Substitutions in a minibinder against a Cyperoideae pectinesterase inhibitor domain-containing protein

The starting design was a 65-residue, three-helix minibinder that sat against the N-terminal region of its target, a pectinesterase inhibitor domain-containing protein from Cyperoideae.

Target sequence: MCAKTTYTRVCVFSLSPYKITITNSTINLARAAVSVSLDAARSASSLVTRLSSNGVLTPSETFAVRDCVPTMGDSVMVLQKSLDTMVTLKESKLAGNWMEMDNIKTWVSAAMTDENTCMSGFTGGEIAAKRLKRKVMDAMQRTSNALALLALIGPGST

Starting design: PTKEEVLAEFNRASREFYRALRELPKDNEQDRRLALEYIAEAKAIHAKTDDPDARRQIGFSIFLV

The two are predicted to dock like this:
Amino acid sequence: MCAKTTYTRVCVFSLSPYKITITNSTINLARAAVSVSLDAARSASSLVTRLSSNGVLTPSETFAVRDCVPTMGDSVMVLQKSLDTMVTLKESKLAGNWMEMDNIKTWVSAAMTDENTCMSGFTGGEIAAKRLKRKVMDAMQRTSNALALLALIGPGST
Amino acid sequence: PTKEEVLAEFNRASREFYRALRELPKDNEQDRRLALEYIAEAKAIHAKTDDPDARRQIGFSIFLV
């Protein structure tokens, strides 16, 4: 499964702790991937909110950080919604509930767009916001892997 | 081979794979190649045992990676 993701080592390291709960289920693996993506997005959103309020930032960093507050907040919201939907449908086949599976894929894709928008505001010369930039990158990679694993769930899919 | 011998072989292969991922420079194509090689090795080890616990443990690693 992780060999099918863009960020193979991130997939392996982030999902290995879920060995007992996954039980060789692609749906359970994708759920864990959304969960670790949500954790990373929450960590980044918490940091960006703190930096926006109390950070000592360059003028360039100030604009980038302030733009990331709503975008990372939106990412957390749609990832939470995705995870909640997957948990609610745990006892039923998500592949057999095509409309909800399509909604989940759409929300995770929107989260990746939000995270990319936040990252696009950084110029590469960040000093105070360097840790935030790394946290957003981690969230983007975990969200990308979650979307790749969700794409493997579907009717007649290989 | 005994359950213990098979699991020892698996644990050595697993440690080496995780060490390579942790220690080598980040490279998505290299990581994928290492993962595919590890999957092939883990499948060969999985085939050596009929023990349900060993097969489940090795089988999860094949599935995840």
């Amino acid at each position: 499964m992780c060999a099918k993701t863009t960020y193979t080592r991130v997939c392996v390291f982030s999902l290995s702790p879920y060995k007992i709960t996954i039980t060789n289920s692609t749906i359970n693996l994708a759920r864990a991937a959304v969960s670790v993506s949500l954790d990373a997005a929450r960590s980044a959103s918490s940091l960006v909110t703190r930096l926006s309020s109390n950070g000592v930032l360059t003028p360039s960093e100030t604009f980038a950080v302030r733009d990331c507050v709503p975008t990372m907040g939106d990412s957390v919201m749609v990832l939470q919604k995705s995870l909640d939907t997957m948990v609610t449908l745990k006892e039923s086949k998500l592949a057999g509930n095509w409309m909800e599976m399509d909604n989940i894929k759409t929300w995770v894709s929107a989260a990746m767009t939000d995270e990319n928008t936040c990252m696009s505001g950084f110029t590469g010369g960040e000093i105070a916001a360097k840790r935030l930039k790394r946290k957003v990158m981690d969230a983007m990679q975990r969200t990308s892997n979650a979307l790749a694993l969700l794409a493997l769930i579907g009717p007649g899919s290989t | 081979p005994t359950k213990e011998e098979v699991l020892a072989e698996f644990n050595r292969a697993s440690r080496e794979f995780y060490r390579a991922l942790r220690e080598l420079p980040k490279d998505n194509e290299q990581d994928r190649r290492l993962a595919l090689e590890y999957i092939a090795e883990a499948k060969a080890i999985h085939a050596k045992t009929d023990d349900p616990d060993a097969r489940r443990q090795i089988g999860f690693s094949i599935f995840l990676v």

In the binder's first helix, Y18 and L21 lay against target V12 and F13. Target R9 was hydrogen-bonded to the backbone of binder L21, L24 and P25 and formed a salt bridge with binder D31. In the third helix, binder F60, F63 and L64 rested on the target, while the backbone of binder residues 63 to 65 paired with that of target M1 to A3.

All structures and effects on binding were computed estimates, not measurements. Each variant carried binder substitutions made on the current lead, the best design up to that point.

(1) With P25→A in place, the target was predicted to be engaged far worse than by the starting design. The backbone of this loop proline had hydrogen-bonded to target R9, whereas the variant could not be placed reliably. Proline restricts backbone rotation and may have held the loop in shape around the arginine.

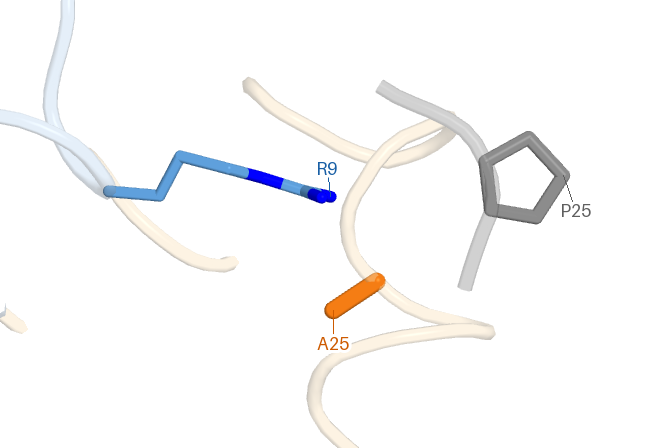
P25→A overlaid on the earlier pose, with the old side chain in gray, the new one in orange and target R9 in blue. Dashes in these pictures mark polar contacts in a single prediction; the text counts only contacts that most of the models share.

(2) The variant with P25→M and N28→G was set against the starting design, and its modelled binding was far inferior. Binder P25 had bonded to target R9, and N28, in the second helix, had grazed target T6 and Y7. No dependable arrangement emerged for the variant. Both substitutions could have loosened the backbone, but their effects were not separated.

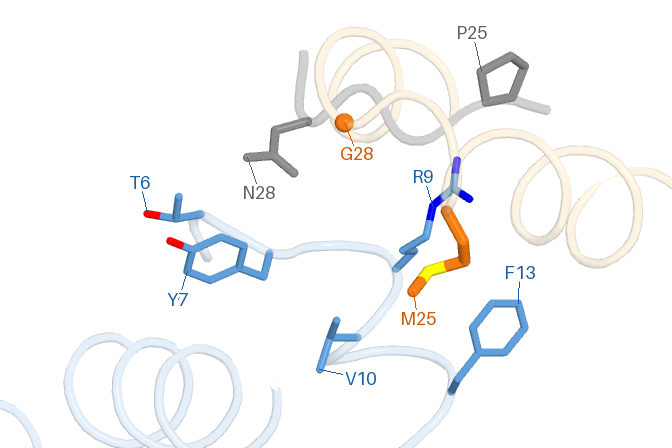
P25→M and N28→G overlaid on the earlier pose, with target T6, Y7, R9, V10 and F13.

(3) According to the model, F60→N with V65→W likely diminished binding greatly. Binder F60 had leaned on target K19 and I22, and the terminal V65 had paired with the target backbone. The variant's position was uncertain, so lost nonpolar surface and added terminal bulk both remained possible causes.

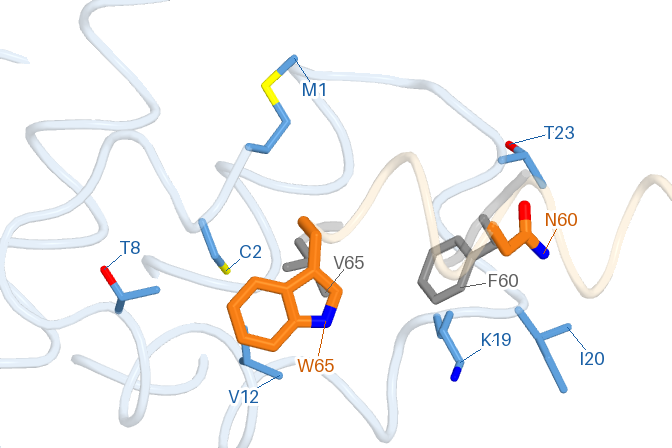
F60→N and V65→W, with target M1, C2, T8, V12, K19, I20 and T23.

(4) With L21→T and D27→P in place, predicted engagement was far poorer than for the starting design. Binder L21 had nestled among target R9, V12 and F13, while loop residue D27 had only brushed that arginine. The variant gave no trustworthy complex. A smaller, polar threonine may have covered the patch poorly, or proline may have distorted the loop.

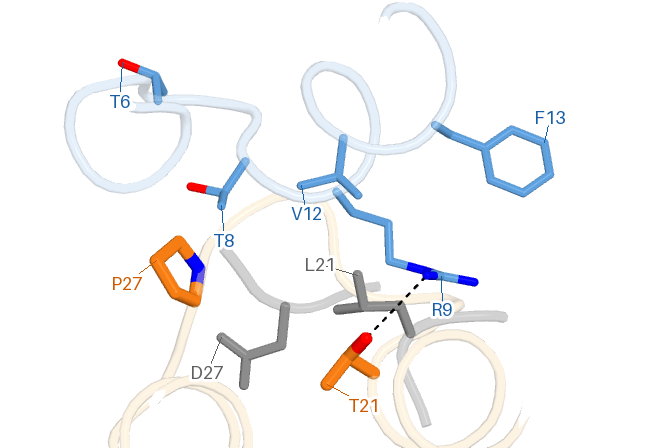
L21→T and D27→P, with target T6, T8, R9, V12 and F13.

(5) The K26→V variant was compared with the starting design, and its computed binding was superior. Both side chains lay against target R9 from the binder loop, so the contacts alone did not explain the gain. Removing a positive charge beside the arginine plausibly helped. This variant became the current lead.

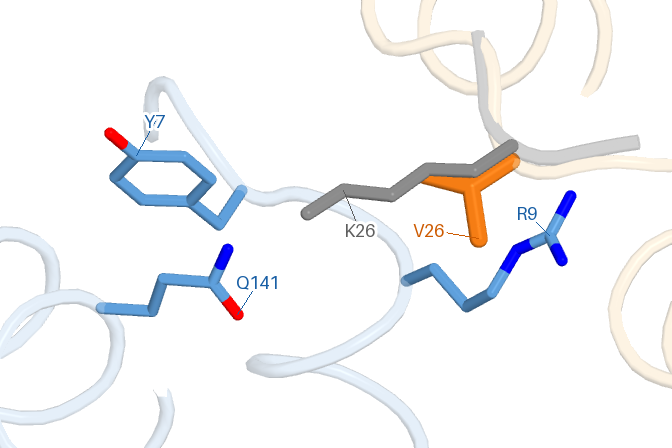
K26→V, with target Y7, R9 and Q141.

(6) The model indicated that F63→I likely weakened binding sharply. From the third helix, the phenylalanine had reached target M1, I22, N24, S25 and L29. Isoleucine kept the backbone bond to target M1 but otherwise met only N24, and binder F60 and L64 lost their packing against target I22 and C2, respectively. The shorter, branched side chain apparently could not fill the ring's place.

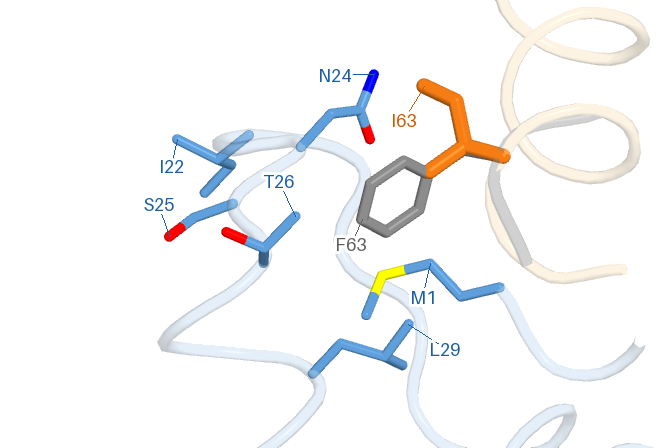
F63→I, with target M1, I22, N24, S25, T26 and L29.

(7) With N28→P in place, the target was expected to be engaged worse than by the current lead. Asparagine had skimmed target T6 and Y7, whereas proline skimmed only T6, and binder L36 lost contact with target A3. Proline may have shifted the second helix.

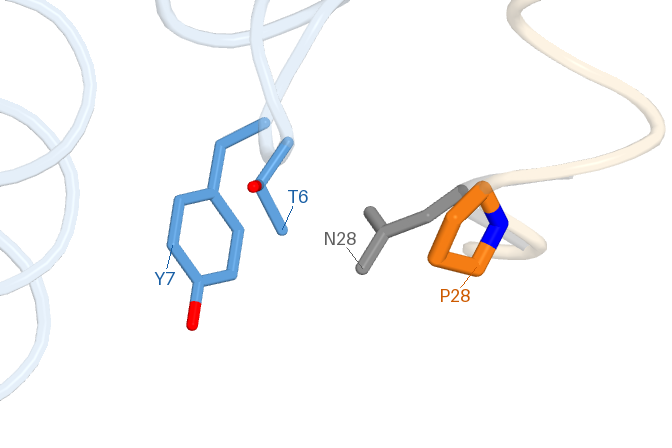
N28→P, with target T6 and Y7.

(8) The variant with L21→I and F63→L was set against the current lead, and its predicted binding was far inferior. Binder I21 retained the leucine's contacts, and binder R22 gained one with target F13. Binder L63 preserved most of the ring's contacts but missed target I22. That loss suggested position 63 as the cause, although this variant did not isolate it.

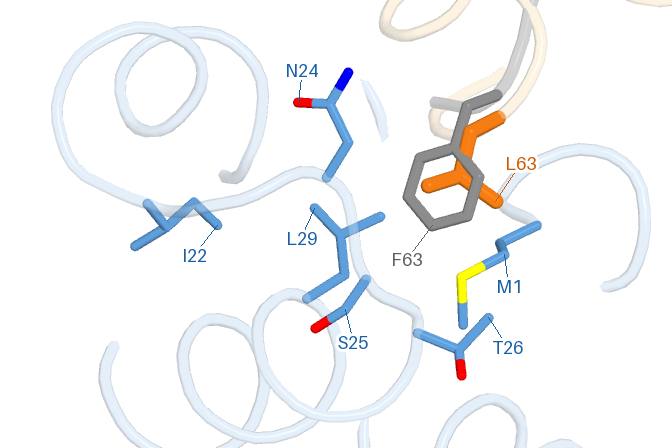
F63→L, with target M1, I22, N24, S25, T26 and L29.

(9) By the model's account, F60→Y likely enhanced binding. Phenylalanine had touched target K19 and I22, while tyrosine lay along K19, I20, T23 and N24. Hydrogen bonds appeared from binder Y18 to target S16 and from binder S61 to target K19. Binder F17 also met target V12, although binder L64 no longer rested against target C2. The hydroxyl may have suited this partly polar surface. The variant, which retained V26, became the current lead.

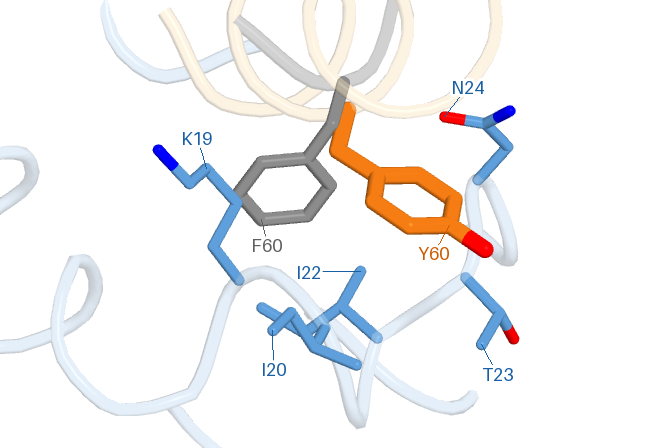
F60→Y, with target K19, I20, I22, T23 and N24.

(10) With F63→L alone in place, modelled engagement was far worse than for the current lead. Leucine stayed with target M1, N24 and S25 but fell short of I22 and L29. Binder Y60 lost its contact with target N24, and binder S61 and L64 lost theirs with target K19. Hydrophobicity without the ring's size and shape seemed insufficient, which could also account for variant 8.

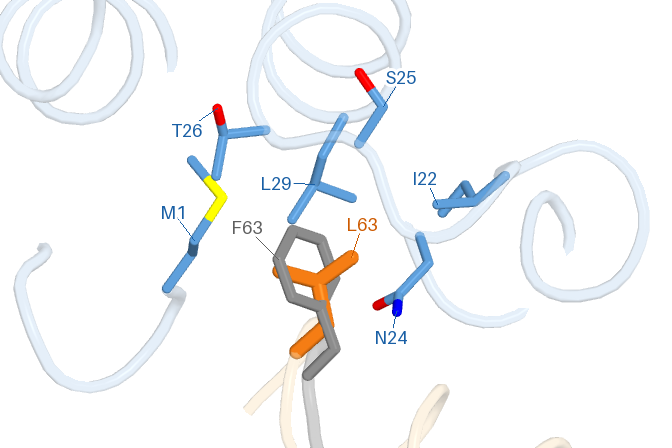
F63→L, with target M1, I22, N24, S25, T26 and L29.

(11) The variant with G59→S and Y60→Q was compared with the current lead, and its predicted binding was superior. In the third helix, glycine had scarcely reached target N24, whereas serine hydrogen-bonded to it. Glutamine kept only target K19 among the tyrosine's partners, and the bond from binder S61 to that lysine disappeared. The new bond, or a steadier helix without glycine, may have outweighed these losses, but neither substitution was tested alone. Both were carried forward.

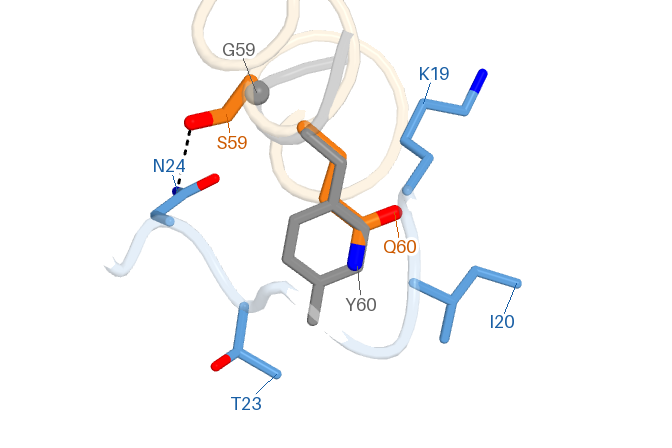
G59→S and Y60→Q, with target K19, I20, T23 and N24.

(12) Applied to this lead, F63→I likely diminished binding greatly, according to the model. Of the phenylalanine's contacts, only the backbone bond to target M1 survived, and binder S59 lost its bond to target N24. The ring thus appeared to help position neighboring residues as well.

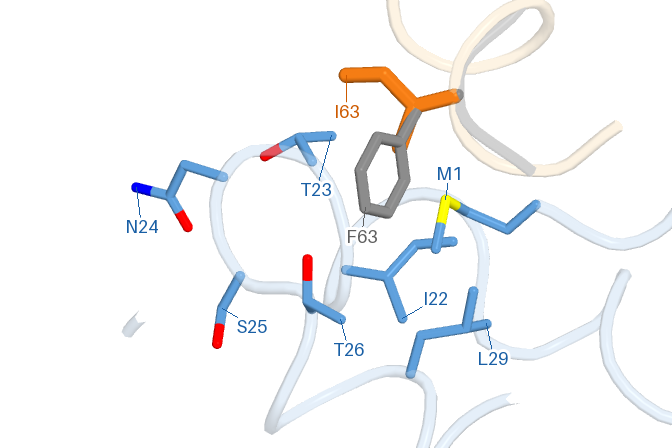
F63→I, with target M1, I22, T23, N24, S25, T26 and L29.

(13) With D31→E and L64→H in place, the target was predicted to be engaged far worse than by the current lead. Binder D31, in the second helix, had formed the salt bridge with target R9, and binder L64 had lain against target L15, S16 and K19. The variant found no convincing placement. The longer acid may have misaligned the salt bridge, or histidine may have been too polar for the leucine's site.

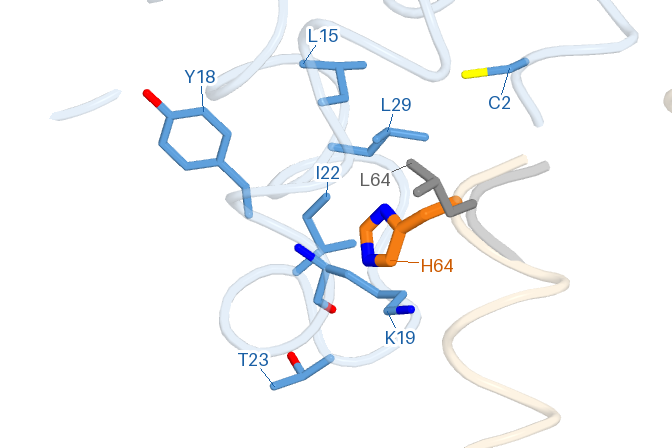
L64→H overlaid on the earlier pose, with target C2, L15, Y18, K19, I22, T23 and L29.

(14) The P25→E variant was set against the current lead, and its computed binding was far inferior. Despite its complementary charge, glutamate made no stable target contact, and the backbone bond to target R9 was lost. Binder D31 traded its salt bridge for a bond to that arginine's backbone, binder V26 parted from the arginine, and binder Y18 lost its bond to target S16. Binder D27 newly met target Y7. The changes suggested a loop that rearranged without proline.

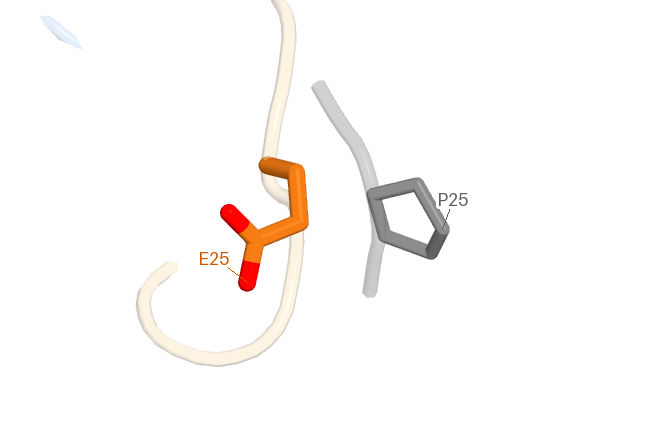
Close-up of P25→E, with no target residue near enough to be drawn.

(15) The model suggested that Y18→W with I39→M likely reduced binding by a wide margin. Tryptophan still covered target V12 and F13 but lacked the tyrosine's hydrogen bond to target S16. Position 39, in the second helix, only grazed target A3 before and after. Binder R32 lost its bond to the backbone of target T5, while binder Q60 gained contact with target I20. The missing hydroxyl was a plausible but unisolated cause.

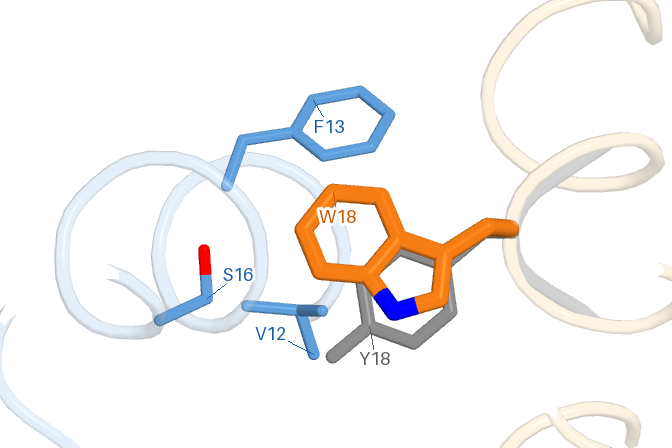
Y18→W, with target V12, F13 and S16.

(16) With F63→R and L64→F in place, expected engagement was far poorer than for the current lead. Arginine kept only the backbone bond to target M1. Binder F64 added target C2, V12 and L29 to the leucine's packing partners, but binder F17 lost target V12, and binder Y18 lost target F13 and S16. A charge probably fitted poorly at position 63, and the larger residue at 64 may have displaced the first helix.

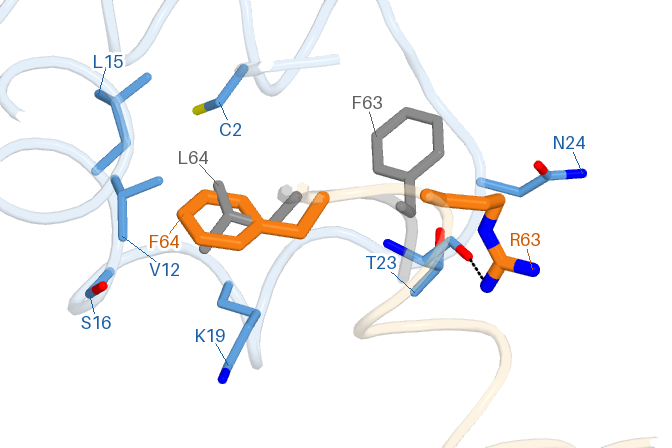
F63→R and L64→F, with target C2, V12, L15, S16, K19, T23 and N24.

(17) The F63→Y variant was compared with the current lead, and its modelled binding was far inferior. Tyrosine added hydrogen bonds to target T26 and to the backbone of target S25 and T26, but lost the ring's contact with target L29. Bonds from binder R32 to the backbone of target A3 and T5, and from binder S59 to target N24, also vanished. Accommodating the hydroxyl may have drawn the ring out of its nonpolar seat.

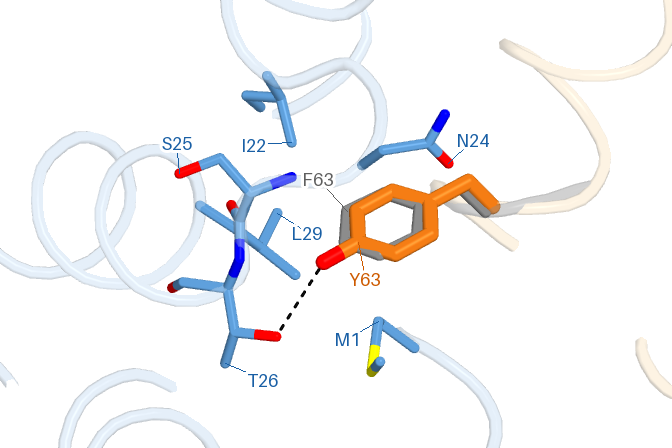
F63→Y, with target M1, I22, N24, S25, T26 and L29.

The best design overall was variant 11, which differed from the start by K26→V, G59→S and F60→Q. It was predicted to bind far better than the starting design, and its interface was modelled with confidence.

Final design: PTKEEVLAEFNRASREFYRALRELPVDNEQDRRLALEYIAEAKAIHAKTDDPDARRQISQSIFLV

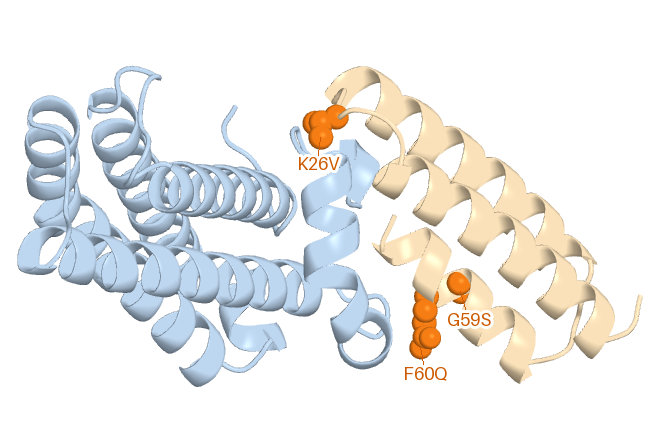
The final complex, with the target in pale blue, the binder in pale orange and the side chains that differ from the start as orange spheres.

Taken together, the predictions favored phenylalanine at binder position 63, spanning target M1, I22, N24, S25 and L29. Isoleucine, leucine and tyrosine each fared far worse there, as did arginine in a paired substitution. Around target R9, they favored a loop offering backbone hydrogen bonds, with proline at 25 and valine rather than lysine at 26. Near target K19 and N24, they favored neutral polar groups: tyrosine over phenylalanine at 60 and, better still, serine at 59 together with glutamine at 60.

The favored interface also kept binder Y18 and L21 over target V12 and F13, an aspartate at 31 for the salt bridge, a leucine at 64 against target L15, and a C-terminal backbone paired with target M1 to A3. These positions were changed only in paired substitutions, so their individual requirements were less certain. The predictions argued against replacing binder F63 or P25, against proline at 28, and against gaining new contacts at the expense of these anchors.